# Fitting a nanobody to a putative heavy-metal-binding protein

A methionine sits on a helix among polar and charged neighbours, offering a binder a small greasy foothold. It belongs to our target, a putative heavy-metal-binding protein from Paenibacillaceae. Every structure here, and every verdict on whether a mutation helps, harms or spares binding, comes from computation rather than measurement.

The target: MALFGKKEKQEEVQQELDMLVTTTENIGRPYEVLGLVTAKTRKTIDFDYETTTNELVQRAMRIEADAIVGFKYEISNTGSITDIIAYGTAVKFK

The starting nanobody: QVQLVESGGALVQPGGSLRLSCAASGFTVSLNLMRWYRQAPGKEREWVAGMTGITGITSYEDSVKGRFTISRDDARNTVYLQMNSLKPEDTAVYYCNVVLAHDYWGQGTQVTVSS

Backbone model:
Amino acid sequence: MALFGKKEKQEEVQQELDMLVTTTENIGRPYEVLGLVTAKTRKTIDFDYETTTNELVQRAMRIEADAIVGFKYEISNTGSITDIIAYGTAVKFK
Amino acid sequence: QVQLVESGGALVQPGGSLRLSCAASGFTVSLNLMRWYRQAPGKEREWVAGMTGITGITSYEDSVKGRFTISRDDARNTVYLQMNSLKPEDTAVYYCNVVLAHDYWGQGTQVTVSS
């Protein structure tokens, strides 16, 4: 357990994310906020968070984002319909 | 040490096709977000297409969607832009881009679509 704590303090900027998508806002480098990005898909028999995330990434790329910070999923229910909503803050590195 | 070298630009007739290549060195294409931009004379550089590294998610500017395809060859560390149904409006210098510690750009390759 101590190793994980100390490793967190030494975390490098380099990650193996294609476009960095993180639930946190601190990514170890300065950035400019481009704006909110969102995507929504309907839950299907084959539940697929990846489809919603992929659309979010595509939308972020169209505004030339380098990363998405503050990433979250939400479940939206209206009657018997369930949607998966992904959102986050698109950013550009400085 | 990071280098991007574009090639494949040519003069082509409207309706024609070209494939651009971006040979990369000093980093791994398949681990990074790769982009194509273009700049026509007297205009600002505009984003054309992008491809994420590991997941390979692609995205396109509206005016080229359905006509252009970004792809890559990981063994050759090279990104491609297949351009079909070319229009005079596609005439530009095309640039390959990656963002690492800095923005890196190639020198560009000229595409001219003219009868």
């Amino acid at each position: 357990m101590a190793l994980f704590g100390k490793k967190e303090k030494q975390e490098e900027v380099q990650q193996e994310l294609d476009m960095l998508v993180t639930t946190t806002e601190n990514i170890g480098r300065p950035y400019e906020v481009l704006g909110l990005v969102t995507a929504k898909t309907r839950k299907t028999i084959d539940f697929d968070y990846e489809t919603t995330t992929n659309e979010l990434v595509q939308r972020a790329m169209r505004i030339e984002a380098d990363a998405i910070v503050g990433f979250k999923y939400e479940i939206s229910n209206t009657g018997s319909i369930t949607d998966i909503i992904a959102y986050g803050t698109a950013v550009k590195f400085k | 040490q990071v280098q991007l070298v574009e090639s494949g630009g040519a003069l082509v007739q409207p309706g024609g096709s070209l494939r651009l290549s971006c040979a990369a060195s000093g980093f791994t294409v398949s681990l990074n977000l790769m982009r194509w931009y273009r700049q026509a004379p007297g205009k600002e550089r505009e984003w054309v297409a992008g491809m994420t590294g590991i997941t390979g998610i692609t995205s396109y500017e509206d005016s080229v969607k359905g006509r252009f395809t970004i792809s890559r060859d990981d063994a050759r560390n090279t990104v491609y832009l297949q351009m079909n149904s070319l229009k005079p409006e596609d005439t530009a210098v095309y640039y390959c881009n990656v963002v690492l510690a800095h923005d890196y750009w190639g020198q560009g390759t000229q595409v001219t679509v003219s009868s």

Numbering runs sequentially along each chain, with no antibody scheme. At the outset, the binder's Leu33, Trp47, Thr52 and Ser59 gather around that methionine, target Met61. Of the binder's three recognition loops, CDR1 to CDR3, CDR2 reaches from the helix to target Asp18, in an acidic loop. Salt bridges join binder Arg35 to target Asp66 and binder Asp62 to target Arg62.

Each round mutates the baseline, the best design so far. All mutations are in the binder.

## Around the acidic loop and the rim of the site

If you try phenylalanine in place of Met51 and arginine in place of Ala101, what do you anticipate for binding? A predicted decline. Before and after, position 51 in CDR2 only grazes target Met61, and position 101 in CDR3 only grazes target Arg29. The nanobody shifts on the target, perhaps through added bulk or repulsion between arginines, but such faint contacts cannot identify the cause. Both mutations are dropped.

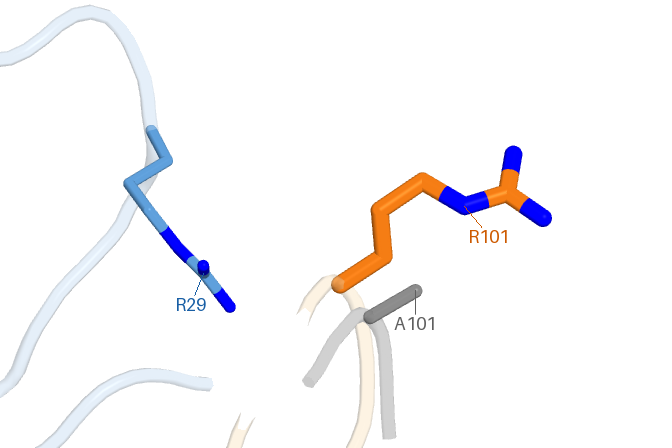
Arginine in place of Ala101 near target Arg29, with the old side chain gray, the new one orange and the target blue. These views use one predicted model apiece and draw its polar contacts as dashes; a bond that most other predictions lack is treated as absent in the text.

Is a variant with leucine in place of Gly53 and serine in place of Ile54 worth pursuing? No, it is predicted to bind far worse. Both original CDR2 residues hydrogen-bond through their backbones to target Asp18, and Ile54 rests against target Glu16 and Asp18. The variant cannot be placed reliably. Glycine may permit a turn that leucine resists, although the paired mutations leave this unproven.

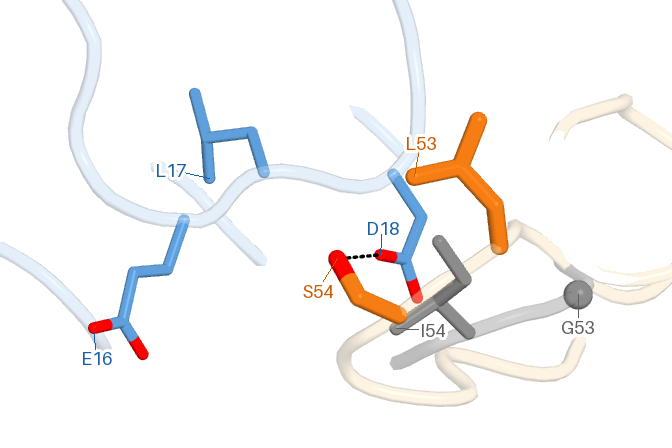
Leucine in place of Gly53 and serine in place of Ile54, beside target Glu16, Leu17 and Asp18.

Would you keep or drop methionine in place of Val99? Drop it; modelled binding suffers. This CDR3 valine lies against target Asp66, and with methionine the complex has no dependable arrangement. A compact, branched side chain may fit here better than a longer one.

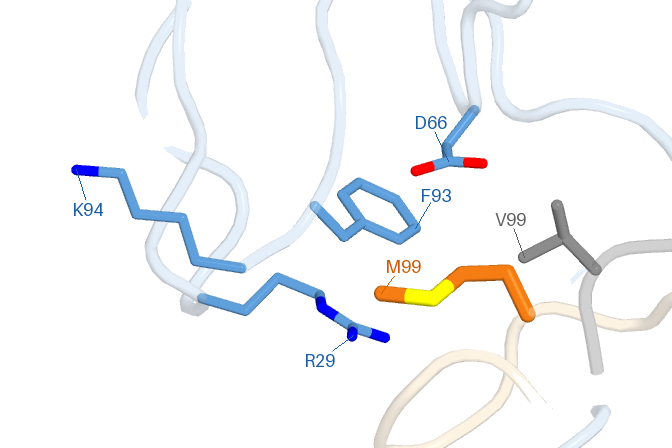
Methionine in place of Val99, with target Arg29, Asp66, Phe93 and Lys94.

What is your verdict on aspartate in place of Leu31: a help, a hindrance or neither? Neither, really; predicted binding is about the same. The CDR1 leucine brushes target Leu17, while the aspartate brushes target Asp18. The position seems too peripheral here for even an added negative charge to matter much. The starting design remains the baseline.

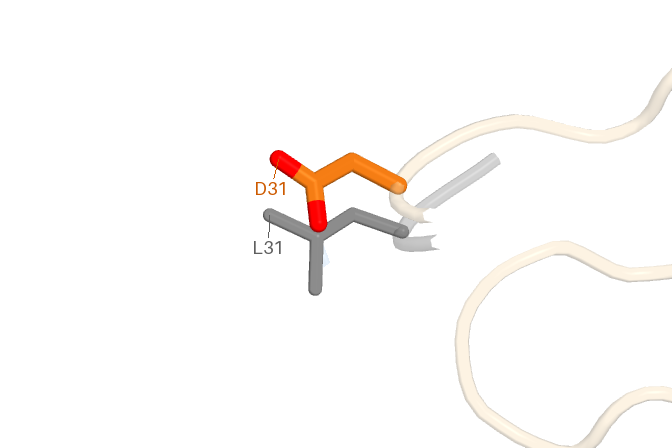
Aspartate in place of Leu31, with no target residue close enough to draw.

## CDR2 between the helix and the acidic loop

What would you expect from alanine in place of Thr52? A decline in computed binding. Threonine nestles against target Met61, whereas alanine scarcely reaches that residue or target Asp18. Trimming the side chain probably removes useful packing, and the mutation is set aside.

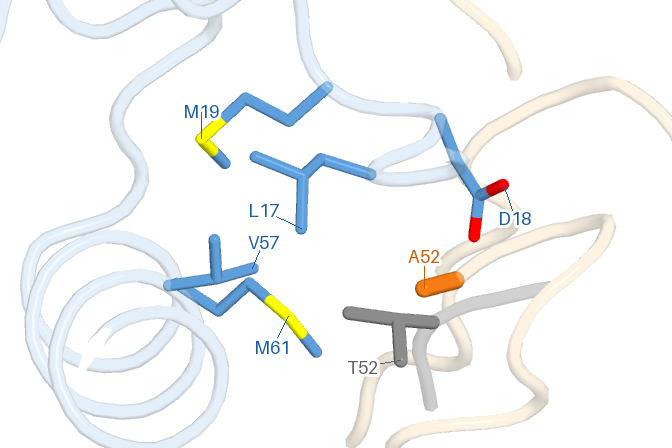
Alanine in place of Thr52, among target Asp18, Met19, Val57 and Met61.

Does valine in place of Ser59 deserve pursuing? No, predicted binding is much weaker. The serine hydrogen-bonds to the backbone of target Gln58 and fits closely against target Gln58 and Met61. With valine, no convincing bound position emerges. Valine lacks a hydroxyl and adds a branch, so it plausibly both loses the bond and crowds the helix.

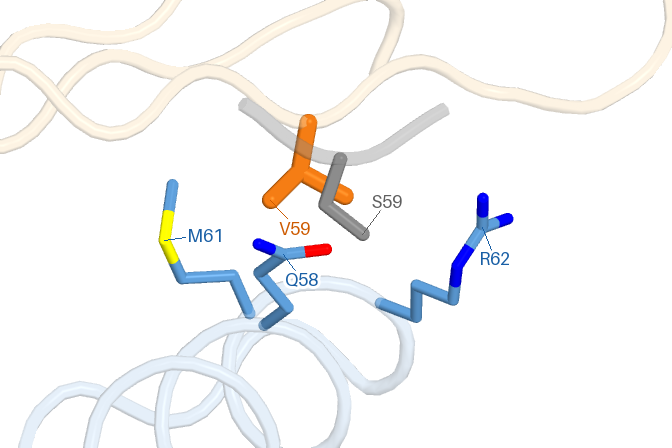
Valine in place of Ser59, facing target Gln58, Met61 and Arg62.

Would you retain glutamine in place of Asn32 together with threonine in place of Ile57? Drop them; modelled binding falls sharply. Binder Asn32 has only a glancing contact with target Asp18, but Ile57 lies along the helix at target Asn54, Val57 and Gln58. The variant's placement is uncertain. Smaller, more polar threonine may cover the helix poorly, though the glutamine could also contribute.

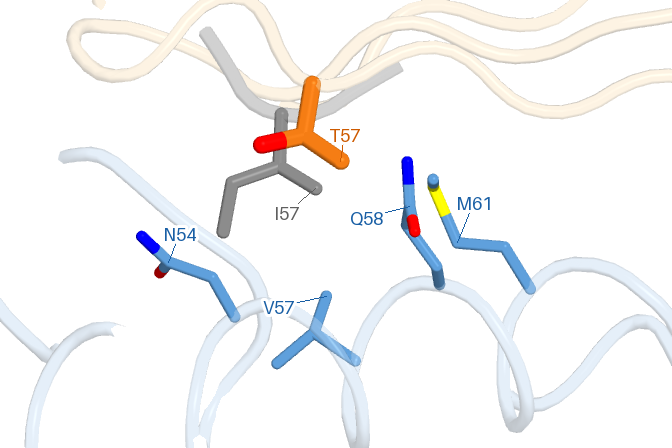
Threonine in place of Ile57, beside target Asn54, Val57, Gln58 and Met61.

Is arginine in place of Ile54 a help, a hindrance or neither? A help, by prediction. Isoleucine's packing against target Glu16 and Asp18, and its backbone hydrogen bond to Asp18, give way to light contact with the same loop. Elsewhere, binder Leu33 gains packing against target Met19. These contacts do not readily explain the gain, although a positive charge may suit such acidic surroundings. Arg54 enters the baseline.

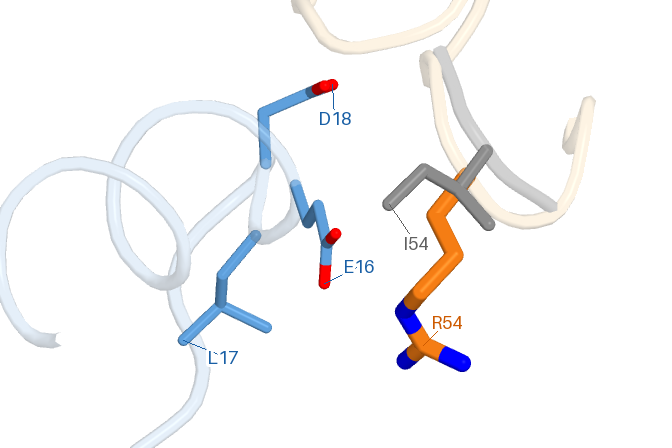
Arginine in place of Ile54, near target Glu16, Leu17 and Asp18.

Suppose you put tryptophan in place of Thr52 and lysine in place of Asp103: what follows for binding? A predicted improvement. Where threonine leans on target Met61, tryptophan spreads across target Asp18, Met19, Thr53 and Val57, hydrogen-bonding to Asp18 and the Met19 backbone. In CDR3, Asp103 has no lasting contact, and the lysine just skims target Lys94.

Binder Arg54 also gains a salt bridge to target Glu50, and the backbones of binder Leu33 and target Leu17 pair up, though binder Tyr37 and Ile57 lose some packing. The broad indole ring, bridging loop and helix, looks the likelier contributor, but neither mutation is tested alone. Both join the baseline.

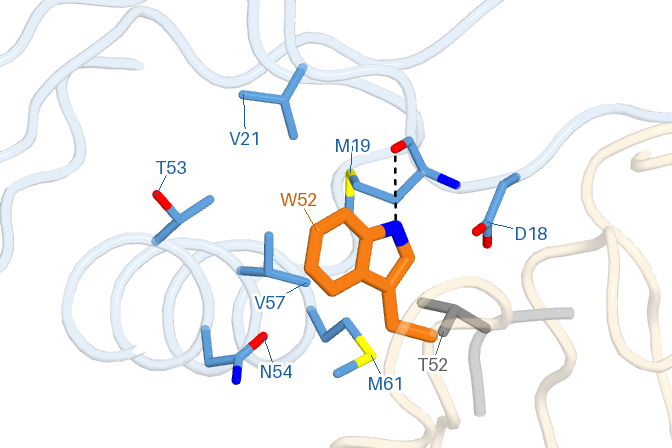
Tryptophan in place of Thr52, among target Asp18, Met19, Val21, Thr53, Val57 and Met61.

Is it worth pursuing lysine in place of Leu31 with threonine in place of Trp52? No, it is expected to bind worse. Leu31 now rests against target Glu16, while lysine merely grazes target Asp18. Threonine returns to target Met61, giving up tryptophan's reach, and binder Arg54 loses its salt bridge. Some packing recovers elsewhere, apparently too little to compensate.

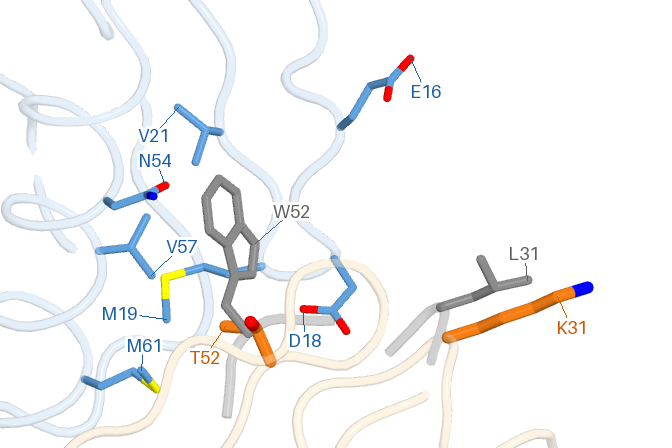
Lysine in place of Leu31 and threonine in place of Trp52, with target Glu16, Asp18, Met19, Val57 and Met61.

Would you keep or drop threonine in place of both Ile57 and Ala101? Drop the pair; predicted binding suffers badly. In the baseline, Ile57 sits against target Asn54 and Gln58, while Ala101 has no consistent partner. The variant finds no trustworthy fit. This echoes the earlier round with Thr57 and suggests that the helix prefers isoleucine, although each case includes another mutation.

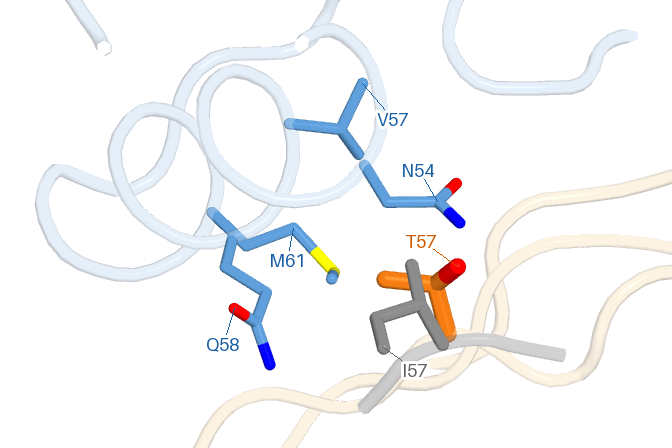
Threonine in place of Ile57, overlaid on the baseline's pose beside target Asn54, Val57, Gln58 and Met61.

How would you judge glutamine in place of Trp52 plus tyrosine in place of Thr58: help, hindrance or neither? A large predicted hindrance. Glutamine still meets target Asp18 and Val57 and bonds to the target Met19 backbone, but loses the hydrogen bond to Asp18 and the packing against target Met19 and Thr53. Tyrosine preserves threonine's backbone bond to target Gln58. Binder Arg54 and Thr55 also let go of target Glu50. Losing the ring may loosen CDR2, though a cost from tyrosine cannot be excluded. The baseline stands.

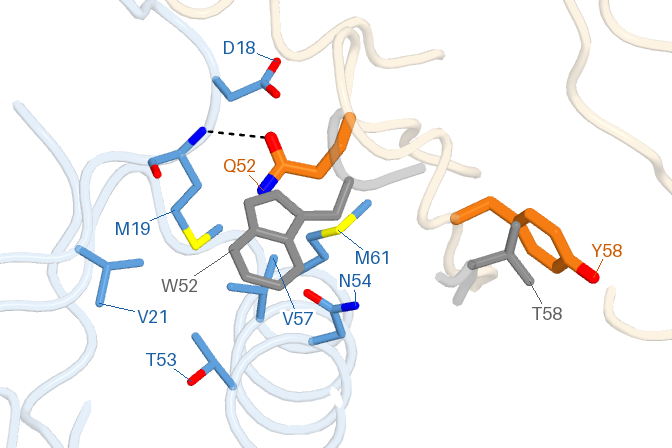
Glutamine in place of Trp52 and tyrosine in place of Thr58, with target Asp18, Met19, Thr53 and Val57.

## The three CDRs along the target's loops

What outcome do you anticipate from serine in place of Phe27? A decline in modelled binding. This CDR1 phenylalanine hardly touches target Gln15, and serine makes no sustained contact. Yet the nanobody shifts: despite some new packing, binder Leu31 leaves target Glu16, and binder Leu33 loses its backbone bonds to target Leu17 and Asp18. The ring probably supports CDR1 from within, and it stays.

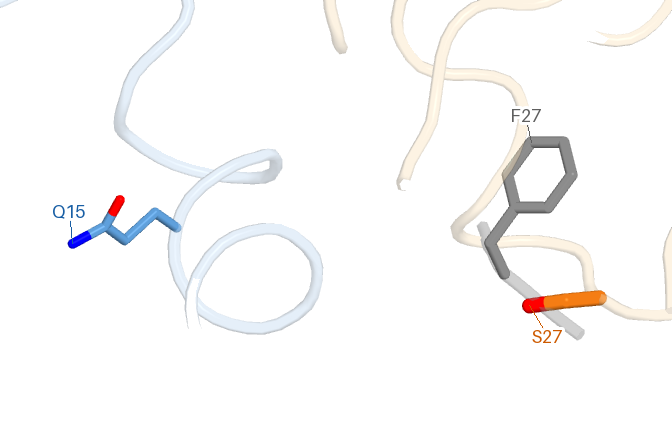
Serine in place of Phe27, near target Gln15.

Should you pursue tyrosine in place of Trp52 with histidine in place of Val99? No, computed binding is far worse. Tyrosine still covers target Asp18, Met19 and Val57, but lacks tryptophan's hydrogen bonds and its reach to target Thr53. Histidine adds hydrogen bonds to target Asp66 while losing valine's contact with target Phe93, and binder Leu31, Leu100 and His102 lose packing too. The new polar bonds seem unable to offset these losses, whichever mutation causes them.

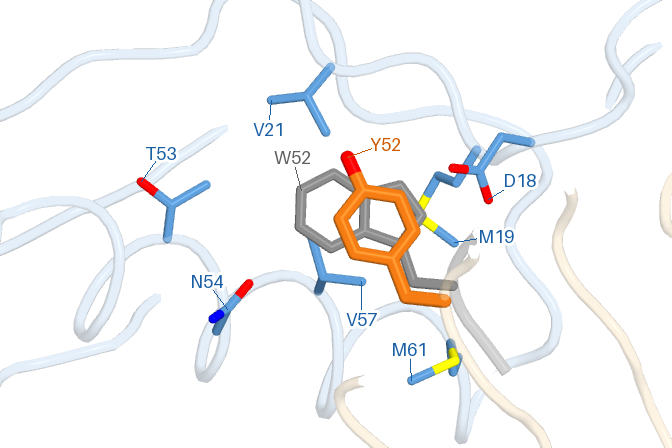
Tyrosine in place of Trp52, among target Asp18, Met19, Thr53 and Val57.

Would you hold on to tyrosine in place of Leu31 and asparagine in place of Gly53? Let them go; predicted binding drops steeply. In the baseline, Leu31 contacts target Glu16, and the Gly53 backbone bonds to target Asp18. The variant's structure is too uncertain to supply new contacts. A need for glycine's flexibility would fit both of its replacements, though neither is isolated.

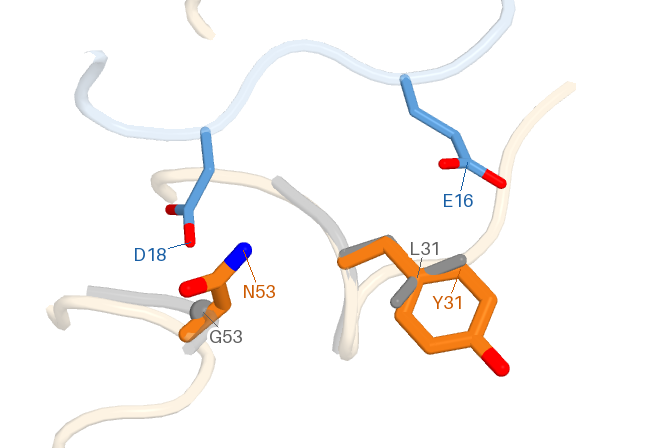
Tyrosine in place of Leu31 and asparagine in place of Gly53, overlaid on the baseline's pose near target Glu16 and Asp18.

Do alanine in place of Leu33 and glutamine in place of Met51 help, hinder or do neither? They are predicted to hinder greatly. Leu33 presses against target Asp18, Met19 and Met61 while its backbone bonds to the acidic loop; Met51 only brushes target Met61. No reliable complex emerges for the variant. Alanine may leave a hydrophobic gap, and glutamine may disturb the nanobody's own packing. Neither is kept.

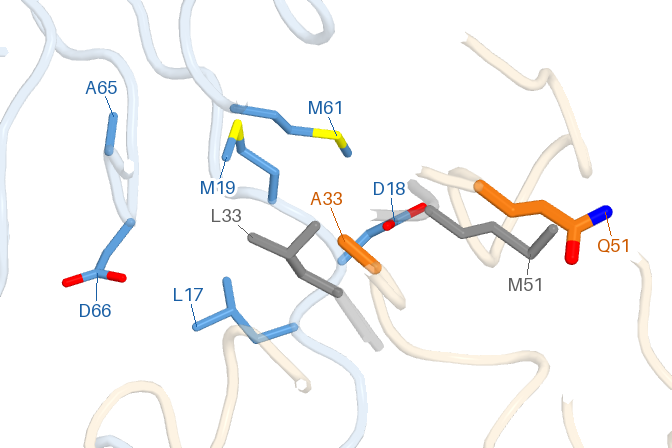
Alanine in place of Leu33 and glutamine in place of Met51, with target Leu17, Asp18, Met19 and Met61.

If you try arginine in place of Leu31 and threonine in place of Ala101, what do you expect? An improvement in predicted binding. Arginine trades leucine's packing against target Glu16 for a faint touch on target Asp18. Unlike the unengaged alanine, threonine lies against target Gln14, hydrogen-bonds to the backbones of target Val13 and Gln15, and uses its own backbone to bond to target Gln14 and Arg29.

Binder Val2 also reaches target Gln14, while binder Leu33 and Val99 give up some hold on the loop. The contacts suggest that threonine helps fasten CDR3, but arginine's charge may matter too, and Thr101 does not rescue the earlier variant carrying Thr57. Both mutations are carried forward.

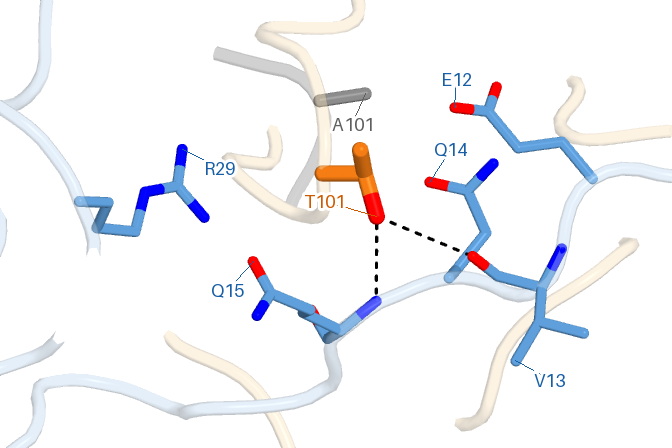
Threonine in place of Ala101, with the old binder overlaid on the new pose beside target Glu12, Val13, Gln14, Gln15 and Arg29.

## The whole interface

The best design overall is: QVQLVESGGALVQPGGSLRLSCAASGFTVSRNLMRWYRQAPGKEREWVAGMWGRTGITSYEDSVKGRFTISRDDARNTVYLQMNSLKPEDTAVYYCNVVLTHKYWGQGTQVTVSS

It differs from the start by Arg31, Trp52, Arg54, Thr101 and Lys103. It is predicted to bind far better, with a confidently modelled interface.

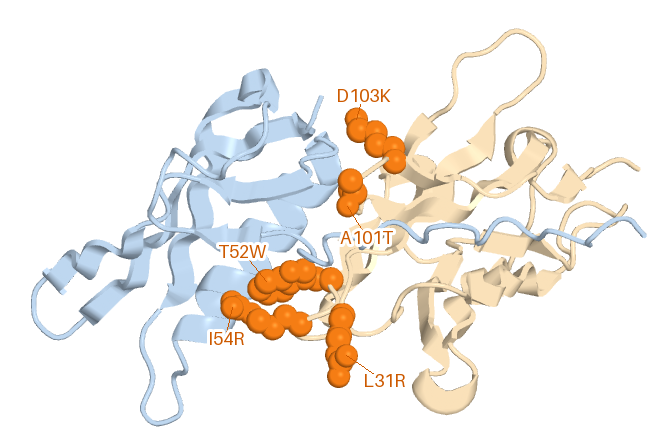
The final complex, with the target pale blue, the binder pale orange and the side chains that differ from the start as orange spheres.

The predictions favor a hydrophobic centre ringed by polar contacts. Binder Leu33 and Trp47 cover target Met61, Ile57 lies along the helix, and Trp52 spans helix and loop with a large side chain that can also hydrogen-bond. Close-fitting binder positions appear to want compact residues: glycine at 53, serine with its hydroxyl at 59, and valine at 99.

Around that centre, the favored design pairs binder Arg35 with target Asp66, binder Arg54 with target Glu50, and binder Asp62 with target Arg62, although the first and last pairs go untested. A small hydroxyl-bearing residue at binder position 101 can engage the target's loop backbone, while position 31 appears to accept either charge.

On the evidence of single mutations, the predictions argue against shrinking binder position 52 to alanine, replacing Ser59 with valine, lengthening Val99 to methionine or removing the ring of Phe27. Paired mutations add more tentative warnings: avoid giving Gly53 a side chain, making Ile57 polar, trimming Leu33 or exchanging Trp52 for something smaller.